# Substitutions in a minibinder against a helix-turn-helix DNA binding domain protein

Target sequence: MKPISTATLKKRREREGYSQRQLALLCKCTQAAISALECGTMTQCSEDLANQIAKWLRRDVDELFIRNEDSRVARMTNAAGSKRQPVAA

Starting binder, a minibinder of 64 residues: NPPPNEPFSPAQEKKYMEMFFKHYDRFLKLQKKLKGGKISEEEFHRLTKKFLDSLDEEVIAEAQ

The target presents a nonpolar patch of Y18, L25, L26 and W56, bordered by polar R21, Q22 and R58. The binder meets it with two helices and an N-terminal loop. All structures and outcomes here are computed, not measured.

Each candidate is compared with the reference, the best design so far. Substitutions are always in the binder.

## Y16F and P4L

Y16, in helix 1, rests against target R21 and L25, while loop residue P4 grazes target S19. What follows from Y to F at position 16 and P to L at position 4?

Result: The candidate scores level with the reference and is not kept. Both new residues repeat the old contacts, so the hydroxyl seems dispensable.

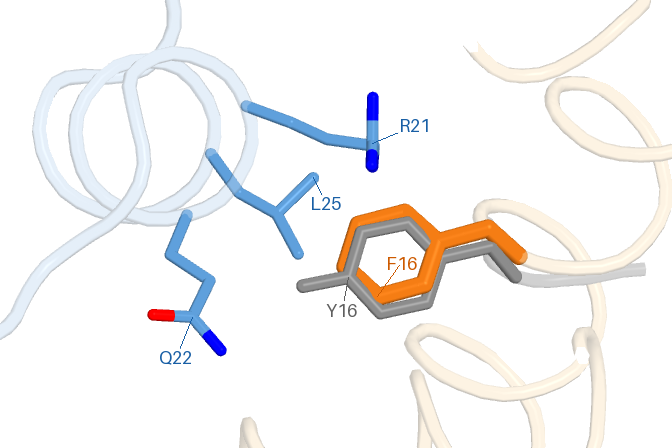
Y16F beside target R21, Q22 and L25, with the old side chain gray, the new one orange and target residues blue. These views use one predicted model apiece and draw its polar contacts as dashes; the text goes by what most predictions agree on, which may be fewer bonds.

## L52A and D56L

In helix 2, L52 lies against target Y18, Q22 and L26, and D56 hydrogen-bonds to Q22. What about L to A at position 52 with D to L at position 56?

Result: It scores far below the reference, with no reliable bound arrangement. Lost nonpolar bulk, a lost hydrogen bond or both could be responsible.

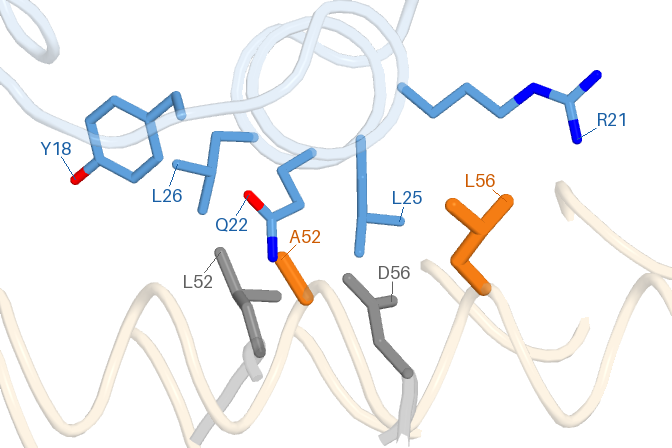
L52A and D56L with target Y18, R21, Q22, L25 and L26.

## P3M and E42D

Loop residue P3 brushes target G17, and E42 in helix 2 brushes target R58. How do P to M at position 3 and E to D at position 42 fare?

Result: The pair scores above the reference and replaces it. D42 forms a salt bridge with R58, while M3 has no lasting contact. The shorter acid may place its charge better, though neither substitution is tested alone.

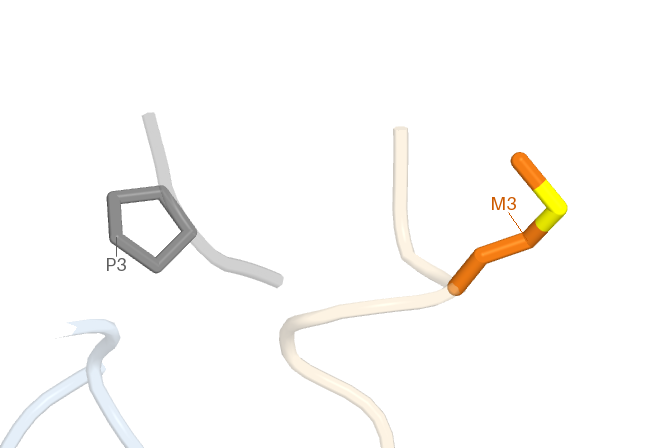
P3M, with the old binder laid onto the new pose.

## P4L and A63S

P4 now skims target R21 and Q31, and A63 in helix 2 has no regular partner. Do P to L at position 4 and A to S at position 63 matter?

Result: The candidate ties with the reference, which stays. Neither new residue engages the target steadily.

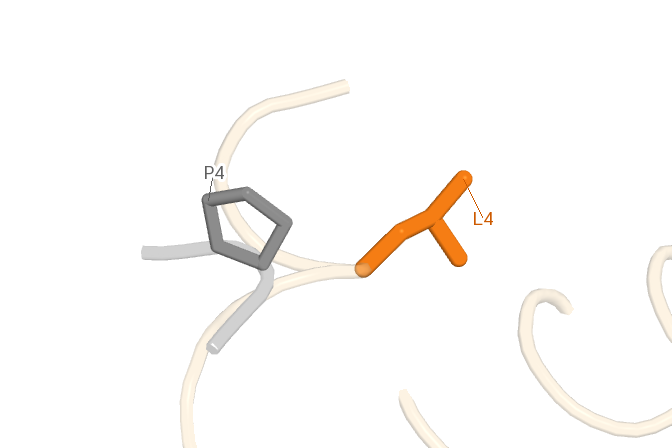
P4L, with the old binder laid onto the new pose.

## N5R and F44A

Loop residue N5 touches target Q20 and makes a backbone hydrogen bond to target Q31; F44 in helix 2 leans on target W56. What do N to R at position 5 and F to A at position 44 do?

Result: They score below the reference. Both positions lose their contacts. Binder H45 trades target Y18 and W56 for hydrogen bonds to E16, and binder Q31 moves against W56, suggesting that the interface shifts.

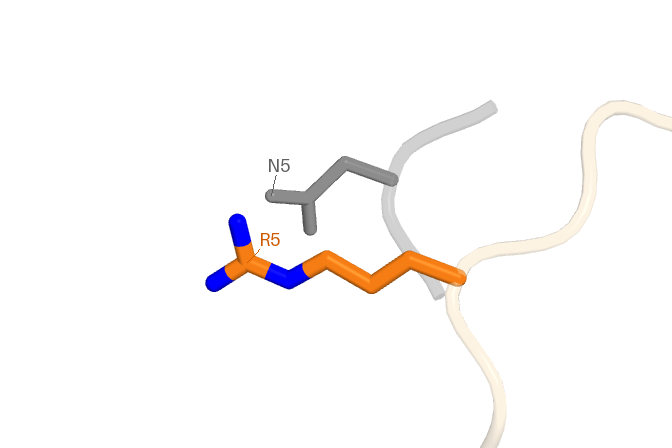
N5R, with the old binder laid onto the new pose.

## F44L and L52M

F44 covers target W56, and L52 sits on the nonpolar patch. What happens with F to L at position 44 and L to M at position 52?

Result: The candidate scores below the reference, and its placement is uncertain. Both residues remain nonpolar, so shape probably matters at one or both positions.

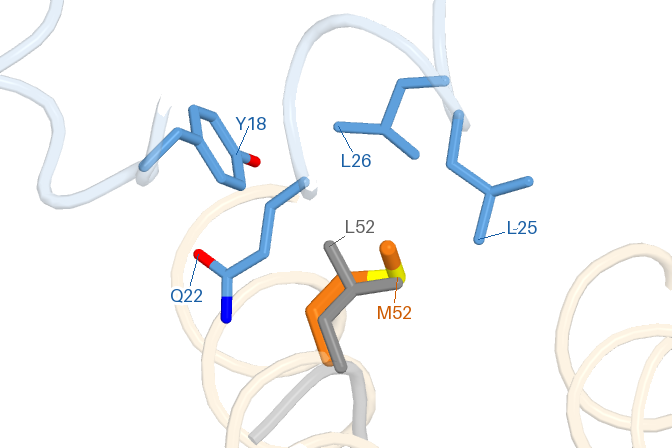
L52M with target Y18, Q22, L25 and L26.

## F20V and D56G

F20 in helix 1 contacts target L25; D56 forms a salt bridge with target R21 and hydrogen-bonds to Q22. How does the binder respond to F to V at position 20 and D to G at position 56?

Result: It scores far below the reference and finds no dependable pose. Valine has less reach, and glycine removes the charge and may loosen the helix; either could contribute.

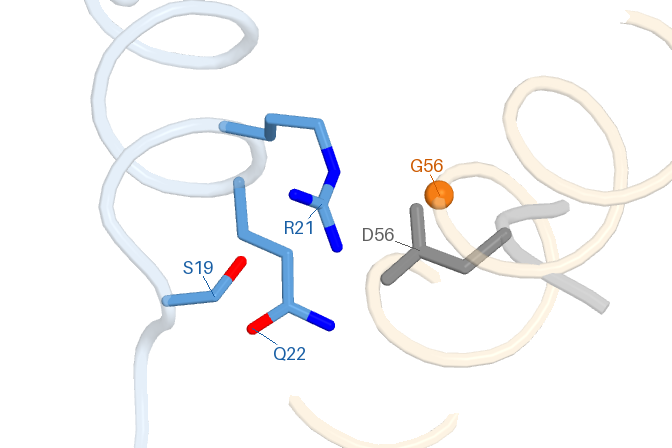
D56G with target S19, R21 and Q22.

## P4Y

P4 only skims target R21 and Q31. What does P to Y at position 4 change?

Result: The score is about the same, and proline stays. The ring merely grazes target S19 and R21.

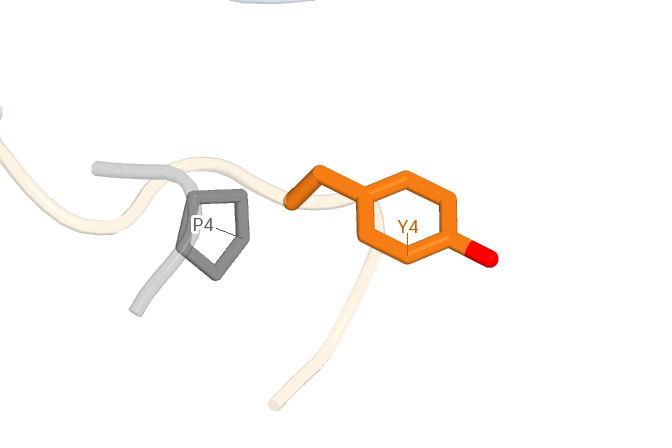
P4Y in close-up.

## D53E and D56E

In helix 2, D53 and D56 both hydrogen-bond to target Q22, and D56 also pairs with R21. What comes of D to E at positions 53 and 56?

Result: This candidate scores above the reference and takes over. E56 keeps both interactions and also lies along R21, perhaps thanks to its extra length. E53 hardly reaches Q22, binder T48 and L52 leave target Y18, and binder N5 loses its bond to target Q31, so contacts only partly explain the gain.

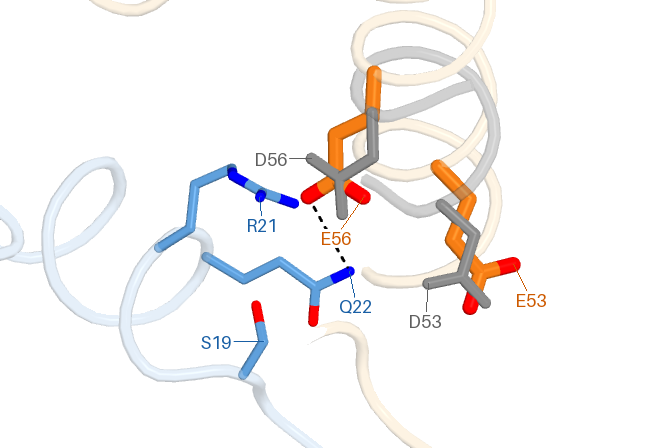
D56E and D53E with target S19, R21 and Q22.

## Q31Y

Binder Q31, in helix 1, has no consistent target contact. What is the effect of Q to Y at position 31?

Result: It scores even with the reference and is dropped. Tyrosine finds no steady partner either.

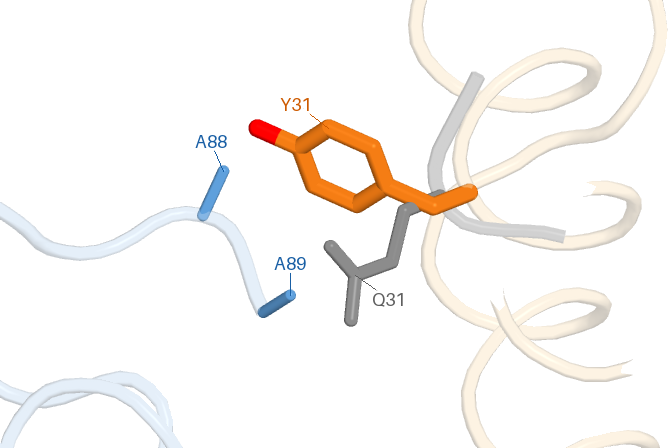
Q31Y with target A88 and A89.

## Y16F

Y16 still rests against target R21 and L25. How does Y to F at position 16 do alone?

Result: It scores above the reference and is carried forward. F16 keeps both contacts, and binder E56 now also presses on target Q22. A plain ring may suit the leucine and the arginine's hydrocarbon stem. The earlier tie involved P4L and another reference, so the benefit may depend on context.

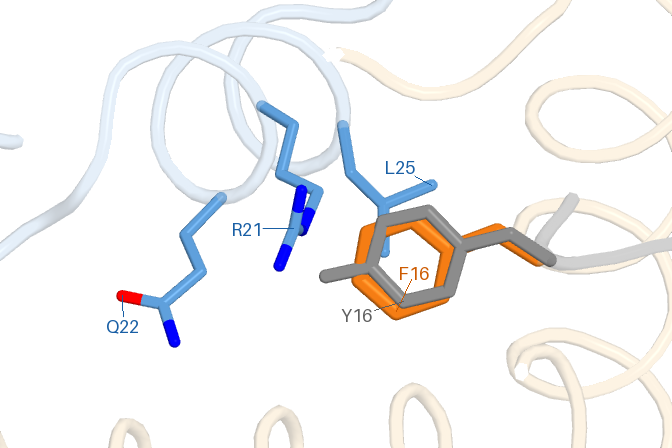
Y16F with target R21, Q22 and L25.

## P7E and F8L

In the loop, P7 brushes target R21 and Q31, while F8 lies on R21 and makes a backbone hydrogen bond to Q31. What about P to E at position 7 and F to L at position 8?

Result: The pair scores far below the reference. L8 still meets R21 but loses the bond, and E7 holds nothing. Binder E13 leaves target Q31, and E56 no longer lies along R21. Proline's stiffness, the ring or both may organize this loop.

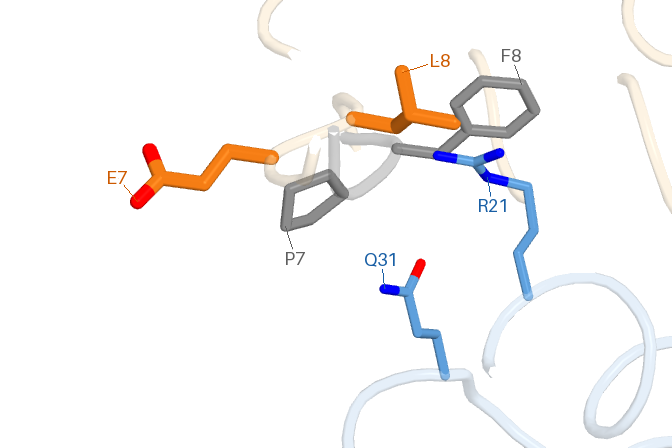
F8L and P7E with target R21 and Q31.

## E41R

E41 in helix 2 makes glancing contact with target R58. What does E to R at position 41 bring?

Result: The candidate scores alongside the reference, which stands. Contact remains marginal, probably too slight for the charge reversal to matter.

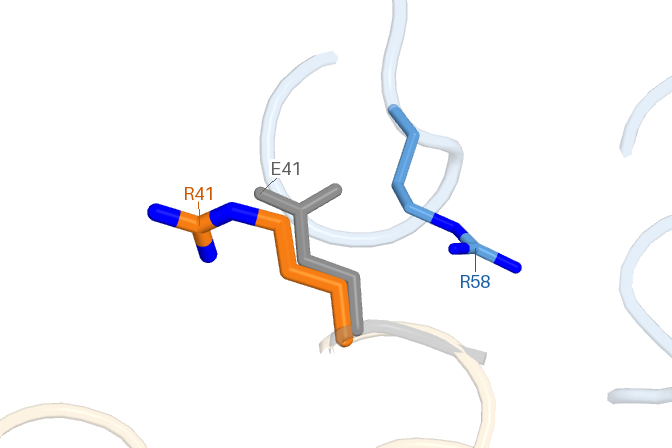
E41R with target R58.

## F44K

F44 leans on target W56. What happens with F to K at position 44?

Result: The score falls far below the reference. Lysine makes no lasting contact, and binder F8 and E13 lose target Q31, although F20 gains target L26. A flexible, charged chain appears a poor replacement for a ring against tryptophan.

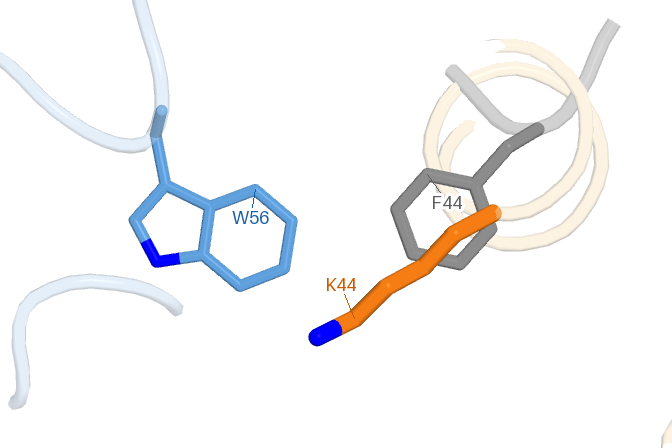
F44K with target W56.

## P4L and T48V

P4 now makes a backbone hydrogen bond to target R21, and T48 in helix 2 touches target L26. How do P to L at position 4 and T to V at position 48 fare?

Result: They score above the reference, and both are kept. Both contacts persist, though binder F8 loses its bond to target Q31. Valine puts a methyl in place of a hydroxyl beside leucine. It is the likelier contributor, since earlier P4L candidates tied, but it is not tested alone.

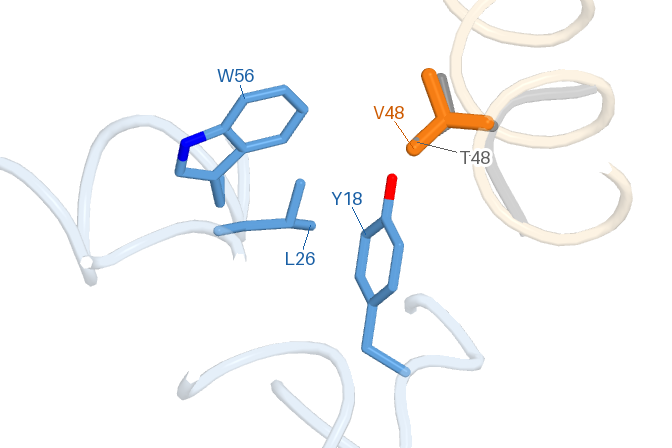
T48V with target Y18, L26 and W56.

## E13Y and L52Y

E13 in helix 1 touches target Q31 and hydrogen-bonds to its backbone; L52 contacts target Q22 and L26. What follows from E to Y at position 13 and L to Y at position 52?

Result: This scores far below the reference, without a trustworthy pose. Tyrosine may crowd position 52, but the substitution at 13 could also be responsible.

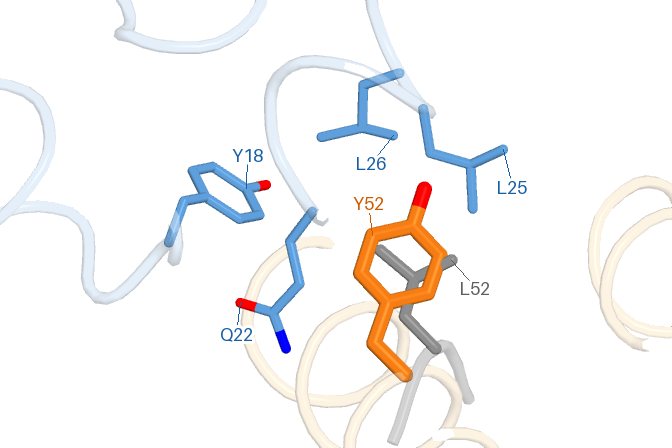
L52Y with target Y18, Q22, L25 and L26.

## M17P and F20M

M17 and F20 in helix 1 both contact target L25. What do M to P at position 17 and F to M at position 20 do?

Result: The candidate scores above the reference and succeeds it. Both residues still meet L25. Binder V48 gains target W56 and L52 regains Y18, while E13 loses its hydrogen bond. Proline usually disrupts helices, but here the pair may let the binder settle differently onto the patch.

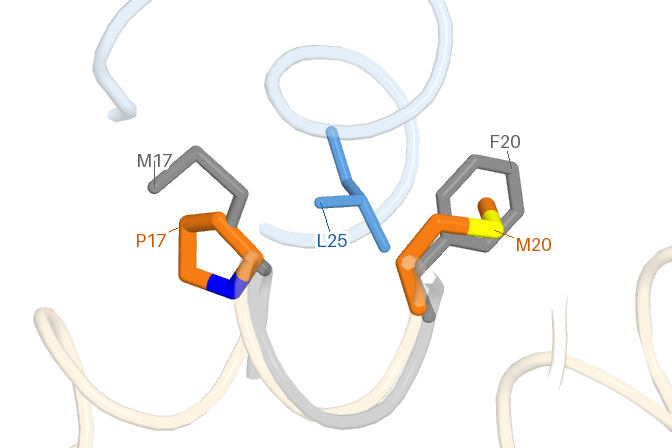
M17P and F20M with target L25.

## F8D

Loop residue F8 lies against target R21. How does F to D at position 8 fare?

Result: It scores below the reference. Despite its opposite charge, aspartate does not hold R21, and binder L4 and E6 lose their backbone bonds to it. New contacts from binder L52 to target L25 and E56 to Q22 do not compensate. The ring probably helps seat the loop.

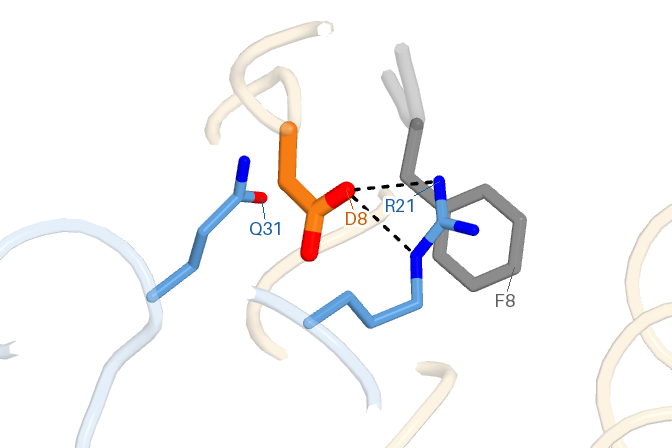
F8D with target R21 and Q31.

## The final design

The best design is the M17P and F20M candidate, which also carries P3M, P4L, Y16F, E42D, T48V, D53E and D56E. It scores far above the start, with a confidently predicted interface.

Final sequence: NPMLNEPFSPAQEKKFPEMMFKHYDRFLKLQKKLKGGKISEDEFHRLVKKFLESLEEEVIAEAQ

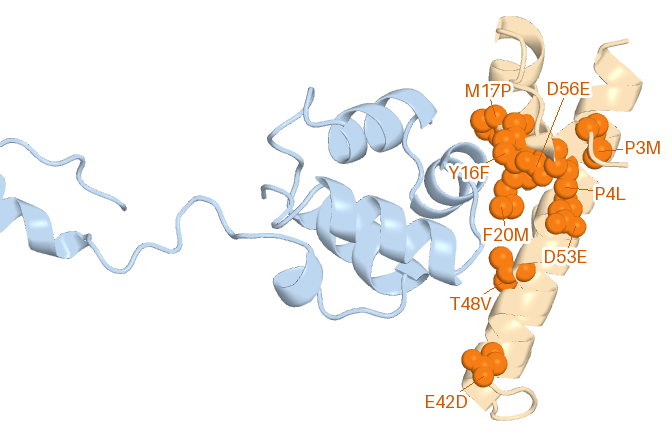
The final complex, with the target pale blue, the binder pale orange and side chains that differ from the start as orange spheres.

## What this target wants

The predictions favor a nonpolar center. Binder F16, P17 and M20 cover target L25, while F27, F44, V48 and L52 cover the surface formed by Y18, L26 and W56. Binder H45 hydrogen-bonds to target Y18, and K49 to the backbone of target E16.

At the edges they favor acids: binder D42 for target R58, and E56 for R21 and Q22. Target R21 also takes the rings of binder F8 and F16 and backbone bonds from L4 and E6.

The predictions argue against lysine at binder position 44 and aspartate at 8. Replacing L52 or removing the acid at 56 also looks risky, though that evidence comes only from paired substitutions. Positions 4, 31 and 41 appear tolerant of the substitutions tried.